Biochemist: The target is a bacterial ChrR-like cupin domain-containing protein: MRILLATVAVIAALSPATAQTGQSHSTASDHAIYLNFQDMKWDKTVPELGAGSPEITILHVDQKTGATKLMIRVPQNFHVPKHWHTANETHTVVSGTFIMAHDGNREELGPGSFNYVPSKLVHEAWTKPDEGTLLFITVDGPWDVHWVEGPPKGPSN

The starting design is a 67-residue minibinder: QKKKKVPDYLKPYIQDVEEYLKKKGIKIDLNPDYVNLEDIKDLLKELAKENPDFKFKYIFIKNYLRQ

Co-folded model of the target and the binder:
Amino acid sequence: MRILLATVAVIAALSPATAQTGQSHSTASDHAIYLNFQDMKWDKTVPELGAGSPEITILHVDQKTGATKLMIRVPQNFHVPKHWHTANETHTVVSGTFIMAHDGNREELGPGSFNYVPSKLVHEAWTKPDEGTLLFITVDGPWDVHWVEGPPKGPSN
Amino acid sequence: QKKKKVPDYLKPYIQDVEEYLKKKGIKIDLNPDYVNLEDIKDLLKELAKENPDFKFKYIFIKNYLRQ
């Protein structure tokens, strides 16, 4: 209810959407990408946590399917609550340990490990108390997150 | 405020916004082919305050516009 007033104000400020039926044809050329870690641009997923927030960098998006390649760096002592994705997801652990669970199946995954999380499978994760985790992630469509019981609240919360 | 054609893979995000607003009693007709993505970004930022699932759609659109 609270956000409704702010939402109405934002809607009133929108540029008019054109109700035109246009021919939408965009041919995007694919090209090679070479990117050093220090040149990646990171966004906080929970900015309220400041330095305690996970951060993502979107590295490549397939222009036809929306299939996405990204990295996430998750701080030490962090809980990623139960969630699912619309697309099929893979994780490769680049550094640190990622503890993953679904339906009582729990695994600790170290550097070089791989996992596959099919579409809509609810899963949960943690990082170690004294070391953050860097992950390379692929999804085979546009990336999203659907929280089952709410978003992260901060370390060990 | 340039009008840009929306990539096909982003059109479901625009539909999700429209459907969410409809469920909240706000009927707005968004043209997924020609909508101003800066406006969608701003709307997603506000919607994320109520529905945190929209936060990641906001980040994704913001990244697209940063290009």
């Amino acid at each position: 209810m609270r956000i409704l007033l702010a939402t109405v104000a934002v809607i009133a400020a929108l540029s008019p959407a054109t109700a035109q039926t246009g021919q939408s044809h965009s041919t995007a050329s694919d090209h090679a990408i070479y990117l050093n870690f220090q040149d990646m641009k990171w966004d906080k997923t929970v900015p309220e946590l400041g330095a305690g927030s996970p951060e993502i960098t979107i590295l490549h998006v397939d222009q036809k399917t929306g299939a996405t390649k990204l990295m996430i760096r998750v701080p030490q002592n962090f809980h990623v609550p139960k969630h699912w994705h619309t697309a099929n997801e893979t994780h490769t652990v680049v550094s640190g340990t990622f503890i993953m669970a679904h339906d009582g199946n729990r695994e600790e995954l170290g550097p070089g490990s791989f996992n596959y999380v099919p579409s809509k499978l609810v899963h949960e994760a943690w990082t170690k108390p004294d070391e953050g985790t860097l992950l390379f992630i692929t999804v085979d469509g546009p990336w999203d997150v659907h929280w089952v019981e709410g978003p992260p609240k901060g370390p060990s919360n | 405020q340039k009008k840009k054609k929306v990539p096909d893979y982003l059109k479901p995000y625009i539909q999700d916004v429209e459907e969410y607003l409809k469920k909240k009693g706000i009927k707005i007709d968004l043209n997924p082919d020609y909508v101003n993505l800066e406006d969608i970004k701003d709307l997603l930022k506000e919607l994320a305050k109520e529905n945190p699932d929209f936060k990641f759609k906001y980040i994704f659109i913001k990244n697209y516009l940063r290009q």

Where do they meet?

Structural biologist: The binder's third helix lies across target residues 43 to 47, a strand bearing Ile58 and Val61, and the loop around Trp143. Its first helix reaches target Gln63 and Pro142, and its second meets the target's hydrophobic N-terminal helix. All structures and outcomes here are computed predictions, untested by experiment.

Biochemist: Binder Lys55, in helix 3, rests against target Pro47. Is there any binding penalty for Lys55 to Gln?

Structural biologist: None; the prediction is a bonus, and this becomes the working design. Gln55 keeps that contact, adds target Thr45 and hydrogen-bonds to the backbone of target Lys44. Removing a positive charge near that lysine may be what helps.

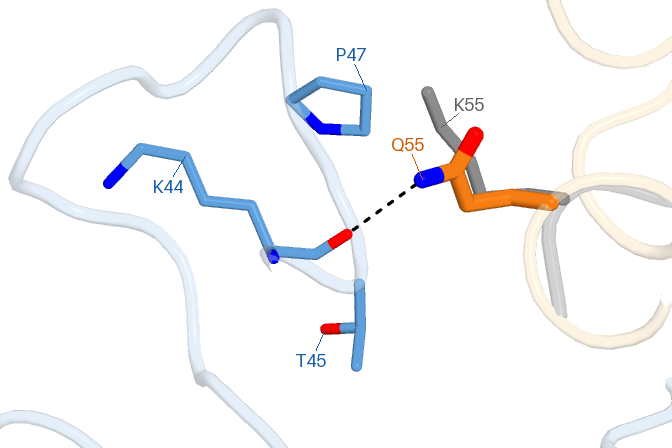
Binder Lys55 to Gln, with the old side chain gray, the new one orange, and target Lys44, Thr45 and Pro47 blue. These views use one predicted model apiece and draw its polar contacts as dashes; the text follows the consensus of the predictions, so the two can differ.

Biochemist: The next step combines Gln1 to Met, Asn36 to Asp and Phe60 to His. Gln1 has no stable partner, loop residue Asn36 touches target Gln20, and Phe60 in helix 3 sits among target Ile58, Val61, Thr68, Pro142 and Trp143. Would switching improve our binder?

Structural biologist: No, it is predicted to be a lateral change, so the working design stands. Asp36 moves to target Ala19. His60 keeps the same neighbours and hydrogen-bonds to target Thr68 and the Trp143 backbone, perhaps offsetting the cost of burying a polar ring.

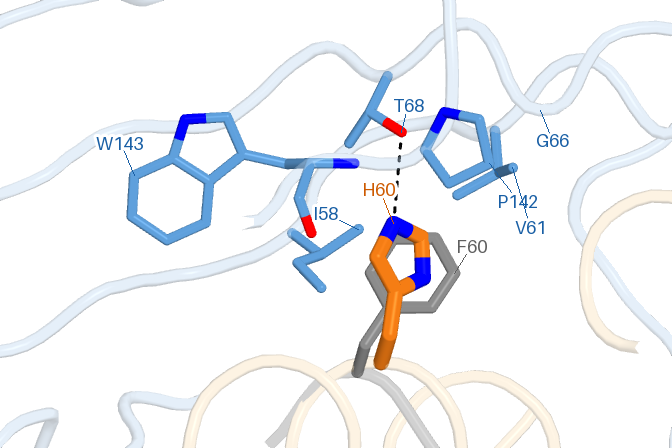
Binder Phe60 to His among target Ile58, Val61, Thr68, Pro142 and Trp143.

Biochemist: Asp39, in binder helix 2, touches target Leu14 and hydrogen-bonds to the Ser15 backbone. Is Asp39 to Asn bad news for binding?

Structural biologist: No, the modelled news is neutral, and Asp stays. Asn39 holds neither contact, which suggests they contribute little.

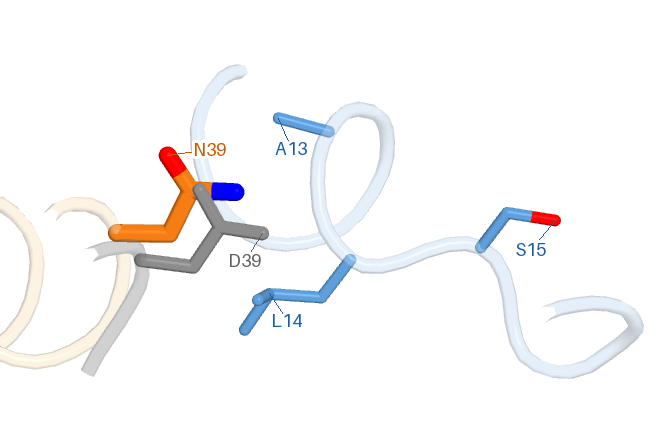
Binder Asp39 to Asn near target Ala13, Leu14 and Ser15.

Biochemist: Suppose we take Gln1 to Glu at the free end, Tyr9 to Pro and Glu46 to Asp. Tyr9 in helix 1 lies against target Val61, Gln63, Thr65, Gly66 and Pro142, and Glu46 in helix 2 against target Val10. An upgrade?

Structural biologist: No, a predicted downgrade, and it is dropped. The binder shifts, Pro9 meets target Lys64, Thr65 and Gly66, and neither new acid finds a partner. Proline lacks tyrosine's broad ring and can distort a helix, but its effect is not isolated here.

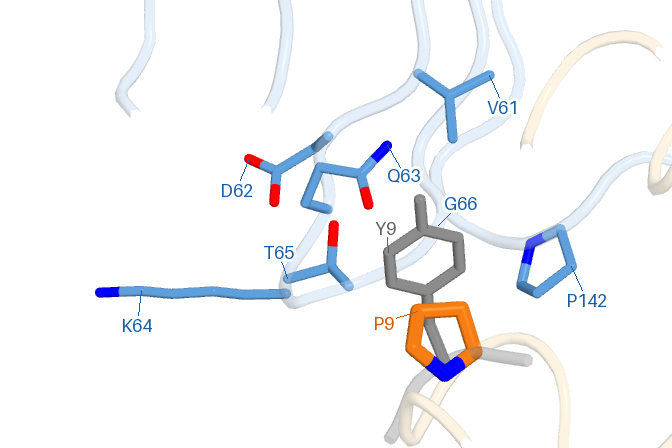
Binder Tyr9 to Pro beside target Val61 through Gly66 and Pro142.

Biochemist: What do Asp29 to Lys, Gln55 to Ile and Asn63 to His do to affinity? Asp29 is in a loop without target contact, Gln55 engages target Lys44, Thr45 and Pro47, and Asn63 in helix 3 touches target Ile58.

Structural biologist: They raise predicted affinity, and all three are carried forward. Lys29 remains free, Ile55 keeps only target Pro47, and His63 still meets target Ile58. These contacts do not explain the gain or single out a replacement.

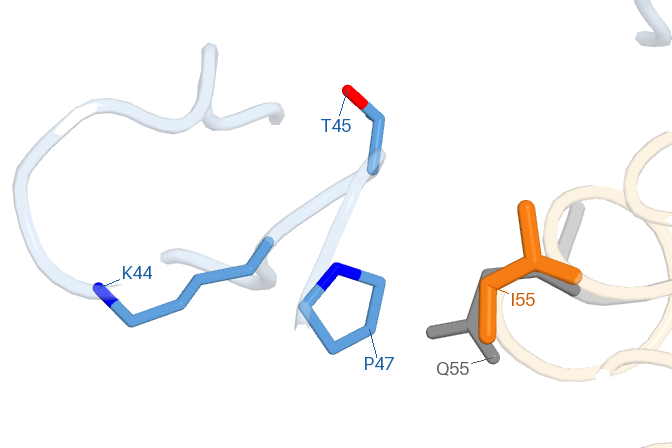
Binder Gln55 to Ile beside target Lys44, Thr45 and Pro47.

Biochemist: In binder helix 3, Phe56 contacts target Thr45, Trp143, Val145 and Trp147, His63 contacts target Ile58, and Tyr64 target His25. Any penalty from Phe56 to Ala, His63 to Tyr and Tyr64 to Thr?

Structural biologist: None is predicted, and no bonus either, so nothing is kept. The binder repositions, with Ala56 against target residues 143 to 145 and Thr64 grazing target Val61. Tyr63 spreads over target Ile58, His60 and Val61 and hydrogen-bonds to the Leu59 backbone, possibly compensating for the lost phenyl ring.

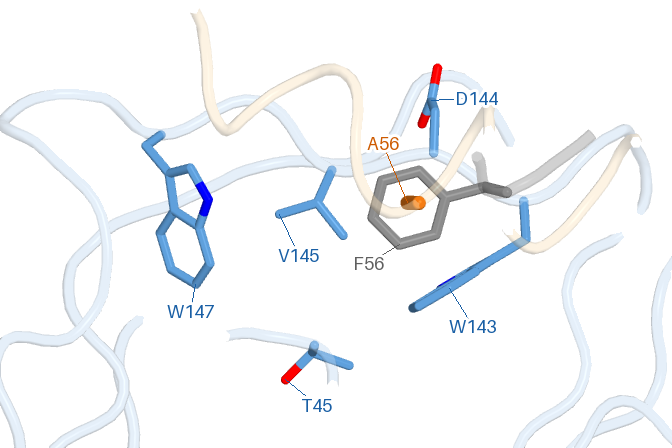
Binder Phe56 to Ala with target Thr45, Trp143, Asp144, Val145 and Trp147.

Biochemist: Would a variant with Ile28 to Tyr, Pro52 to Trp and Phe56 to Gln improve on the working design? Loop residue Ile28 grazes target Ile11, Pro52 in helix 3 meets target Trp147 and Pro151, and Phe56 has the contacts just described.

Structural biologist: No, it is a computed setback and is discarded. Tyr28 has no lasting contact, Trp52 keeps target Pro151, and Gln56 meets target Trp143 and Asp144. The binder moves, and its Tyr13 loses a hydrogen bond to the target's Trp143 backbone. The added bulk may disturb the fit.

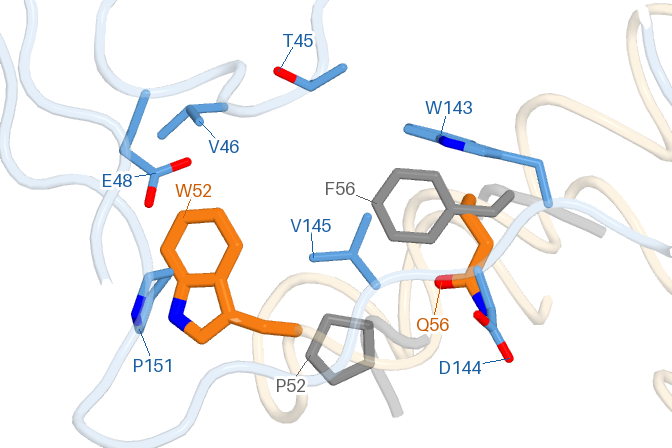
Binder Phe56 to Gln and Pro52 to Trp near target Thr45, Trp143, Asp144, Val145 and Pro151.

Biochemist: Binder Asp39, Glu50 and Tyr64 touch target Leu14, Ile3 and His25, respectively. Are Asp39 to Asn, Glu50 to Lys and Tyr64 to Gln bad news?

Structural biologist: No, expected binding is about level, and the working design stays. In a shifted arrangement, Asn39 meets target Ile11, Lys50 brushes target Met1, and Gln64 touches target Val61 and hydrogen-bonds to target Gln63. These contacts seem interchangeable with the old ones.

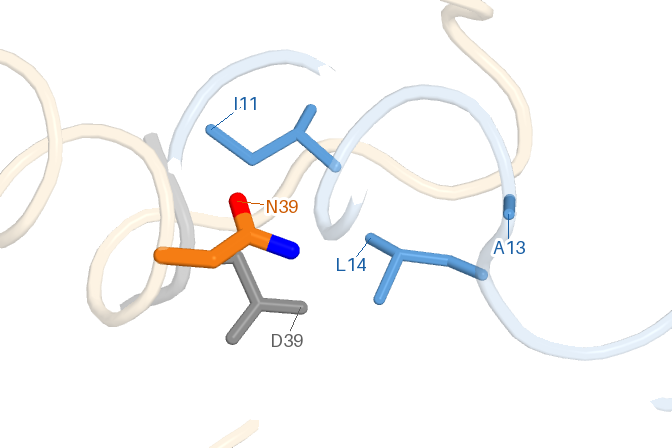
Binder Asp39 to Asn near target Ile11, Ala13 and Leu14.

Biochemist: Suppose the only replacement is Pro52 to Ala, where the binder meets target Trp147 and Pro151. Is that an upgrade?

Structural biologist: More of a wash in the predictions, so Pro remains. Ala52 retains only target Pro151, suggesting that this position's tryptophan contact is dispensable.

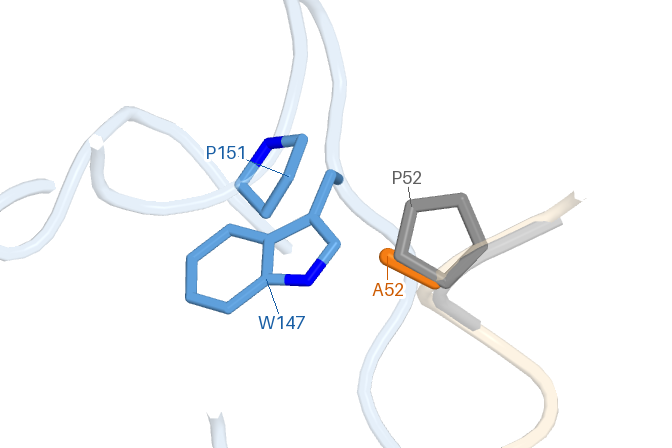
Binder Pro52 to Ala beside target Trp147 and Pro151.

Biochemist: Leu47, in binder helix 2, leans on target Thr7. What does Leu47 to Tyr do to affinity?

Structural biologist: It sharply reduces predicted affinity, so Leu stays. Tyr47 finds no stable partner, the binder is displaced, and its Tyr13 loses the bond to target Trp143. The larger ring may disrupt how the helices fit together, with effects well beyond its own position.

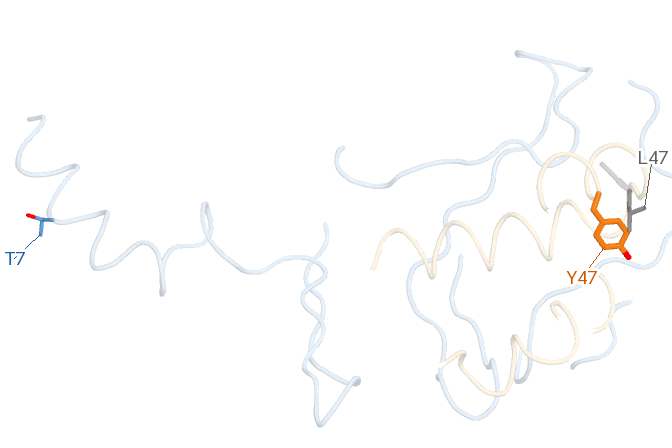
Binder Leu47 to Tyr near target Thr7.

Biochemist: Binder Phe60 now touches target Ile58, Val61, Thr68 and Pro142. Does Phe60 to Met carry a penalty?

Structural biologist: No, a predicted bonus, and Met60 joins the working design. It trades target Pro142 for Trp143 while keeping the others, and binder Ile59 gains target Ile58. A flexible nonpolar chain probably fits this largely hydrophobic patch better than a rigid ring.

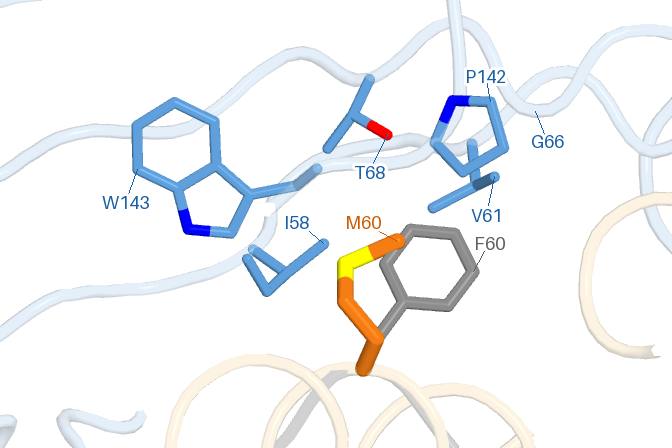
Binder Phe60 to Met among target Ile58, Val61, Thr68, Pro142 and Trp143.

Biochemist: Would Leu21 to Phe, Glu50 to Lys and Asp53 to Gln be an improvement? Leu21 in helix 1 skims target Thr7 and Ile11, and Glu50 in helix 2 meets target Ile3. Asp53 in helix 3 touches target His146 and hydrogen-bonds to the Trp147 backbone.

Structural biologist: No, the prediction is a setback, and none is adopted. The binder shifts, Phe21 and Lys50 lose contact, and Gln53 only brushes target Val145. Losing the backbone bond is a plausible cause, though the other replacements may contribute.

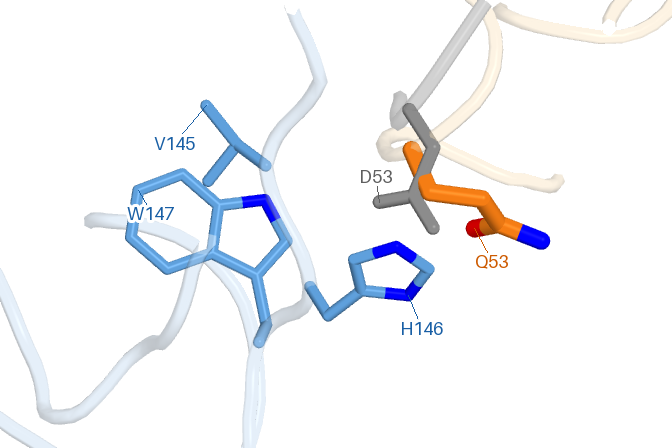
Binder Asp53 to Gln beside target Val145, His146 and Trp147.

Biochemist: Are Tyr9 to Phe, Ile55 to Asn and Arg66 to His bad news? Tyr9 touches target Val61, Gln63 and Gly66, and Ile55 target Thr45 and Pro47. Arg66, late in helix 3, meets target Lys41 and forms a salt bridge with target Asp43.

Structural biologist: Yes, modelled binding suffers badly, and the set is rejected. Phe9 keeps its neighbours, and Asn55 touches target Pro47 and hydrogen-bonds to the Lys44 and Thr45 backbone. His66 loses both partners. The missing salt bridge is the likeliest culprit, but this step cannot isolate it.

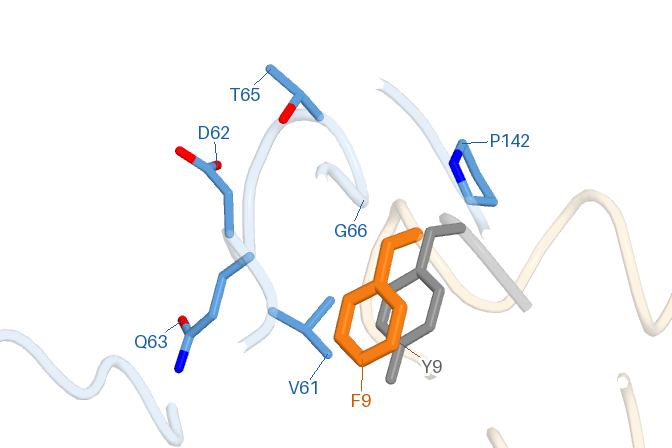
Binder Tyr9 to Phe near target Val61, Gln63, Gly66 and Pro142.

Biochemist: Suppose we make Asp53 to Glu alone, at that contact with target His146 and Trp147. An upgrade?

Structural biologist: No, a computed wash, so Asp remains. Glu53 preserves the bond to the target's Trp147 backbone, adds one to His146 and touches Val145. Either acid seems sufficient, and the extra contacts bring no evident gain.

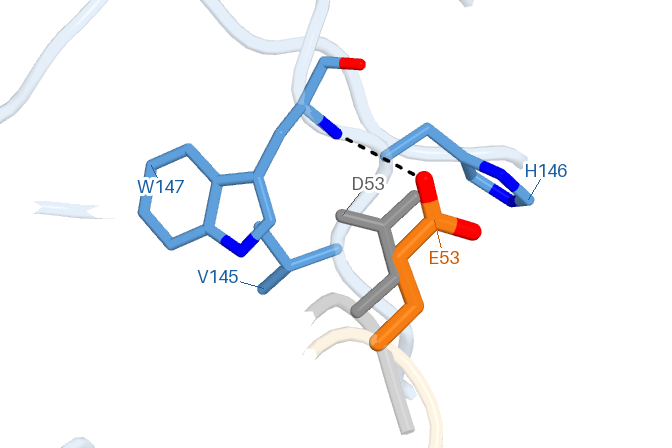
Binder Asp53 to Glu beside target Val145, His146 and Trp147.

Biochemist: Binder Met60 nestles among target Ile58, Val61, Thr68 and Trp143. How does Met60 to Lys affect affinity?

Structural biologist: Predicted affinity falls steeply, and Met stays. Lys60 keeps target Ile58 and hydrogen-bonds to Thr68, but loses Val61 and Trp143, while binder Asp53 lets go of its partners. Since histidine is tolerated here in a combined step, the likely problem is burying a full charge.

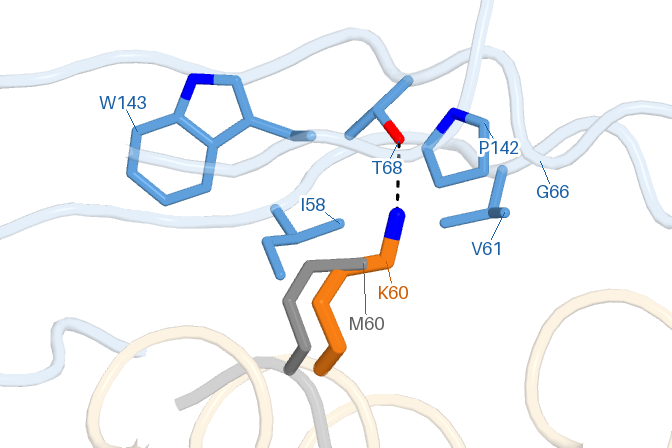
Binder Met60 to Lys among target Ile58, Val61, Thr68 and Trp143.

Biochemist: Ile61, in binder helix 3, has no consistent target contact. Any penalty for Ile61 to Val?

Structural biologist: Neither penalty nor bonus is expected, and Ile is retained. Val61 also stays clear of the target, so the trimmed carbon probably matters little.

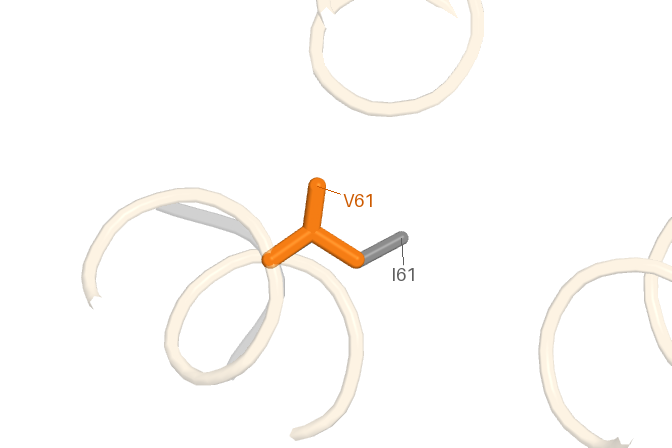
Binder Ile61 to Val, with no target residue close enough to be drawn.

Biochemist: Binder Ile55 rests on target Thr45 and Pro47. Would going back, Ile55 to Gln, improve the working design?

Structural biologist: No, it is a lateral move in the predictions, and Ile stays. Gln55 keeps both contacts and regains the bond to the target's Lys44 backbone. This hints that the earlier three-part gain owes more to binder Lys29 or His63, although position 60 now differs too.

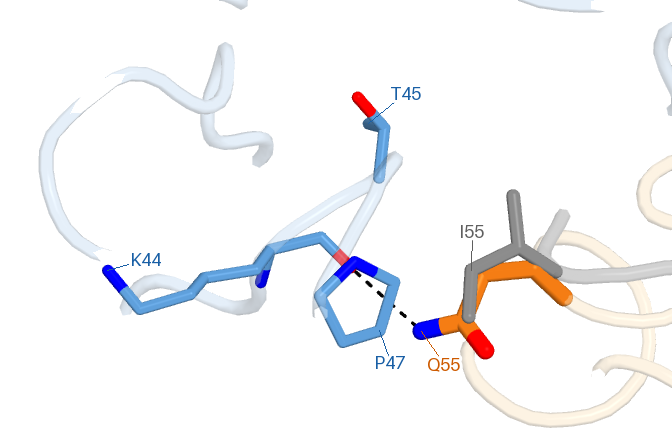
Binder Ile55 to Gln beside target Lys44, Thr45 and Pro47.

Biochemist: Which design comes out best overall?

Structural biologist: The one carrying Asp29 to Lys, Lys55 to Ile, Phe60 to Met and Asn63 to His. It is predicted to be far better than the start, with a confidently modelled interface: QKKKKVPDYLKPYIQDVEEYLKKKGIKIKLNPDYVNLEDIKDLLKELAKENPDFIFKYIMIKHYLRQ

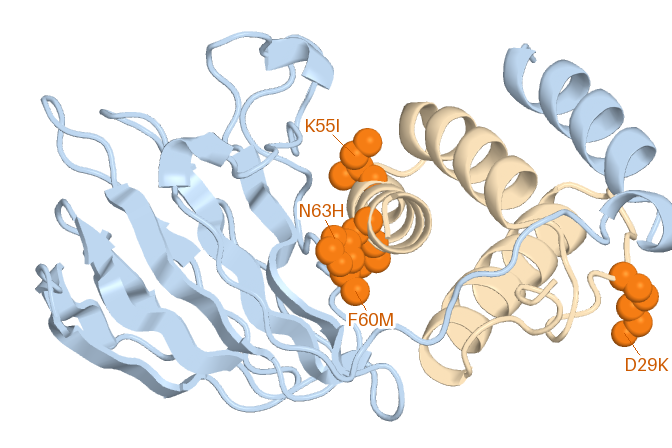
The final complex, with the target pale blue, the binder pale orange and side chains that differ from the start as orange spheres.

Biochemist: So what does this target want from a binder?

Structural biologist: The predictions favor an interface carried by helix 3. The clearest preference is for flexible, nonpolar Met at binder position 60, against target Ile58, Val61 and Trp143. At binder position 55, Gln beats Lys, and Ile does about as well as Gln. Evidence involving combined replacements points less firmly to an acid at 53 for the target's Trp147 backbone and Arg at 66 for target Asp43.

Binder Phe56, Ile59, Lys62 and His63 complete that face, supported by Tyr9 and Tyr13 from helix 1, though none is varied alone. Binder positions 39, 52 and 61 tolerate modest changes. The predictions argue most strongly against Lys at 60 and bulky Tyr in place of Leu47, and more tentatively against Pro at 9, Trp at 52 together with Gln at 56, and giving up the Arg66 salt bridge.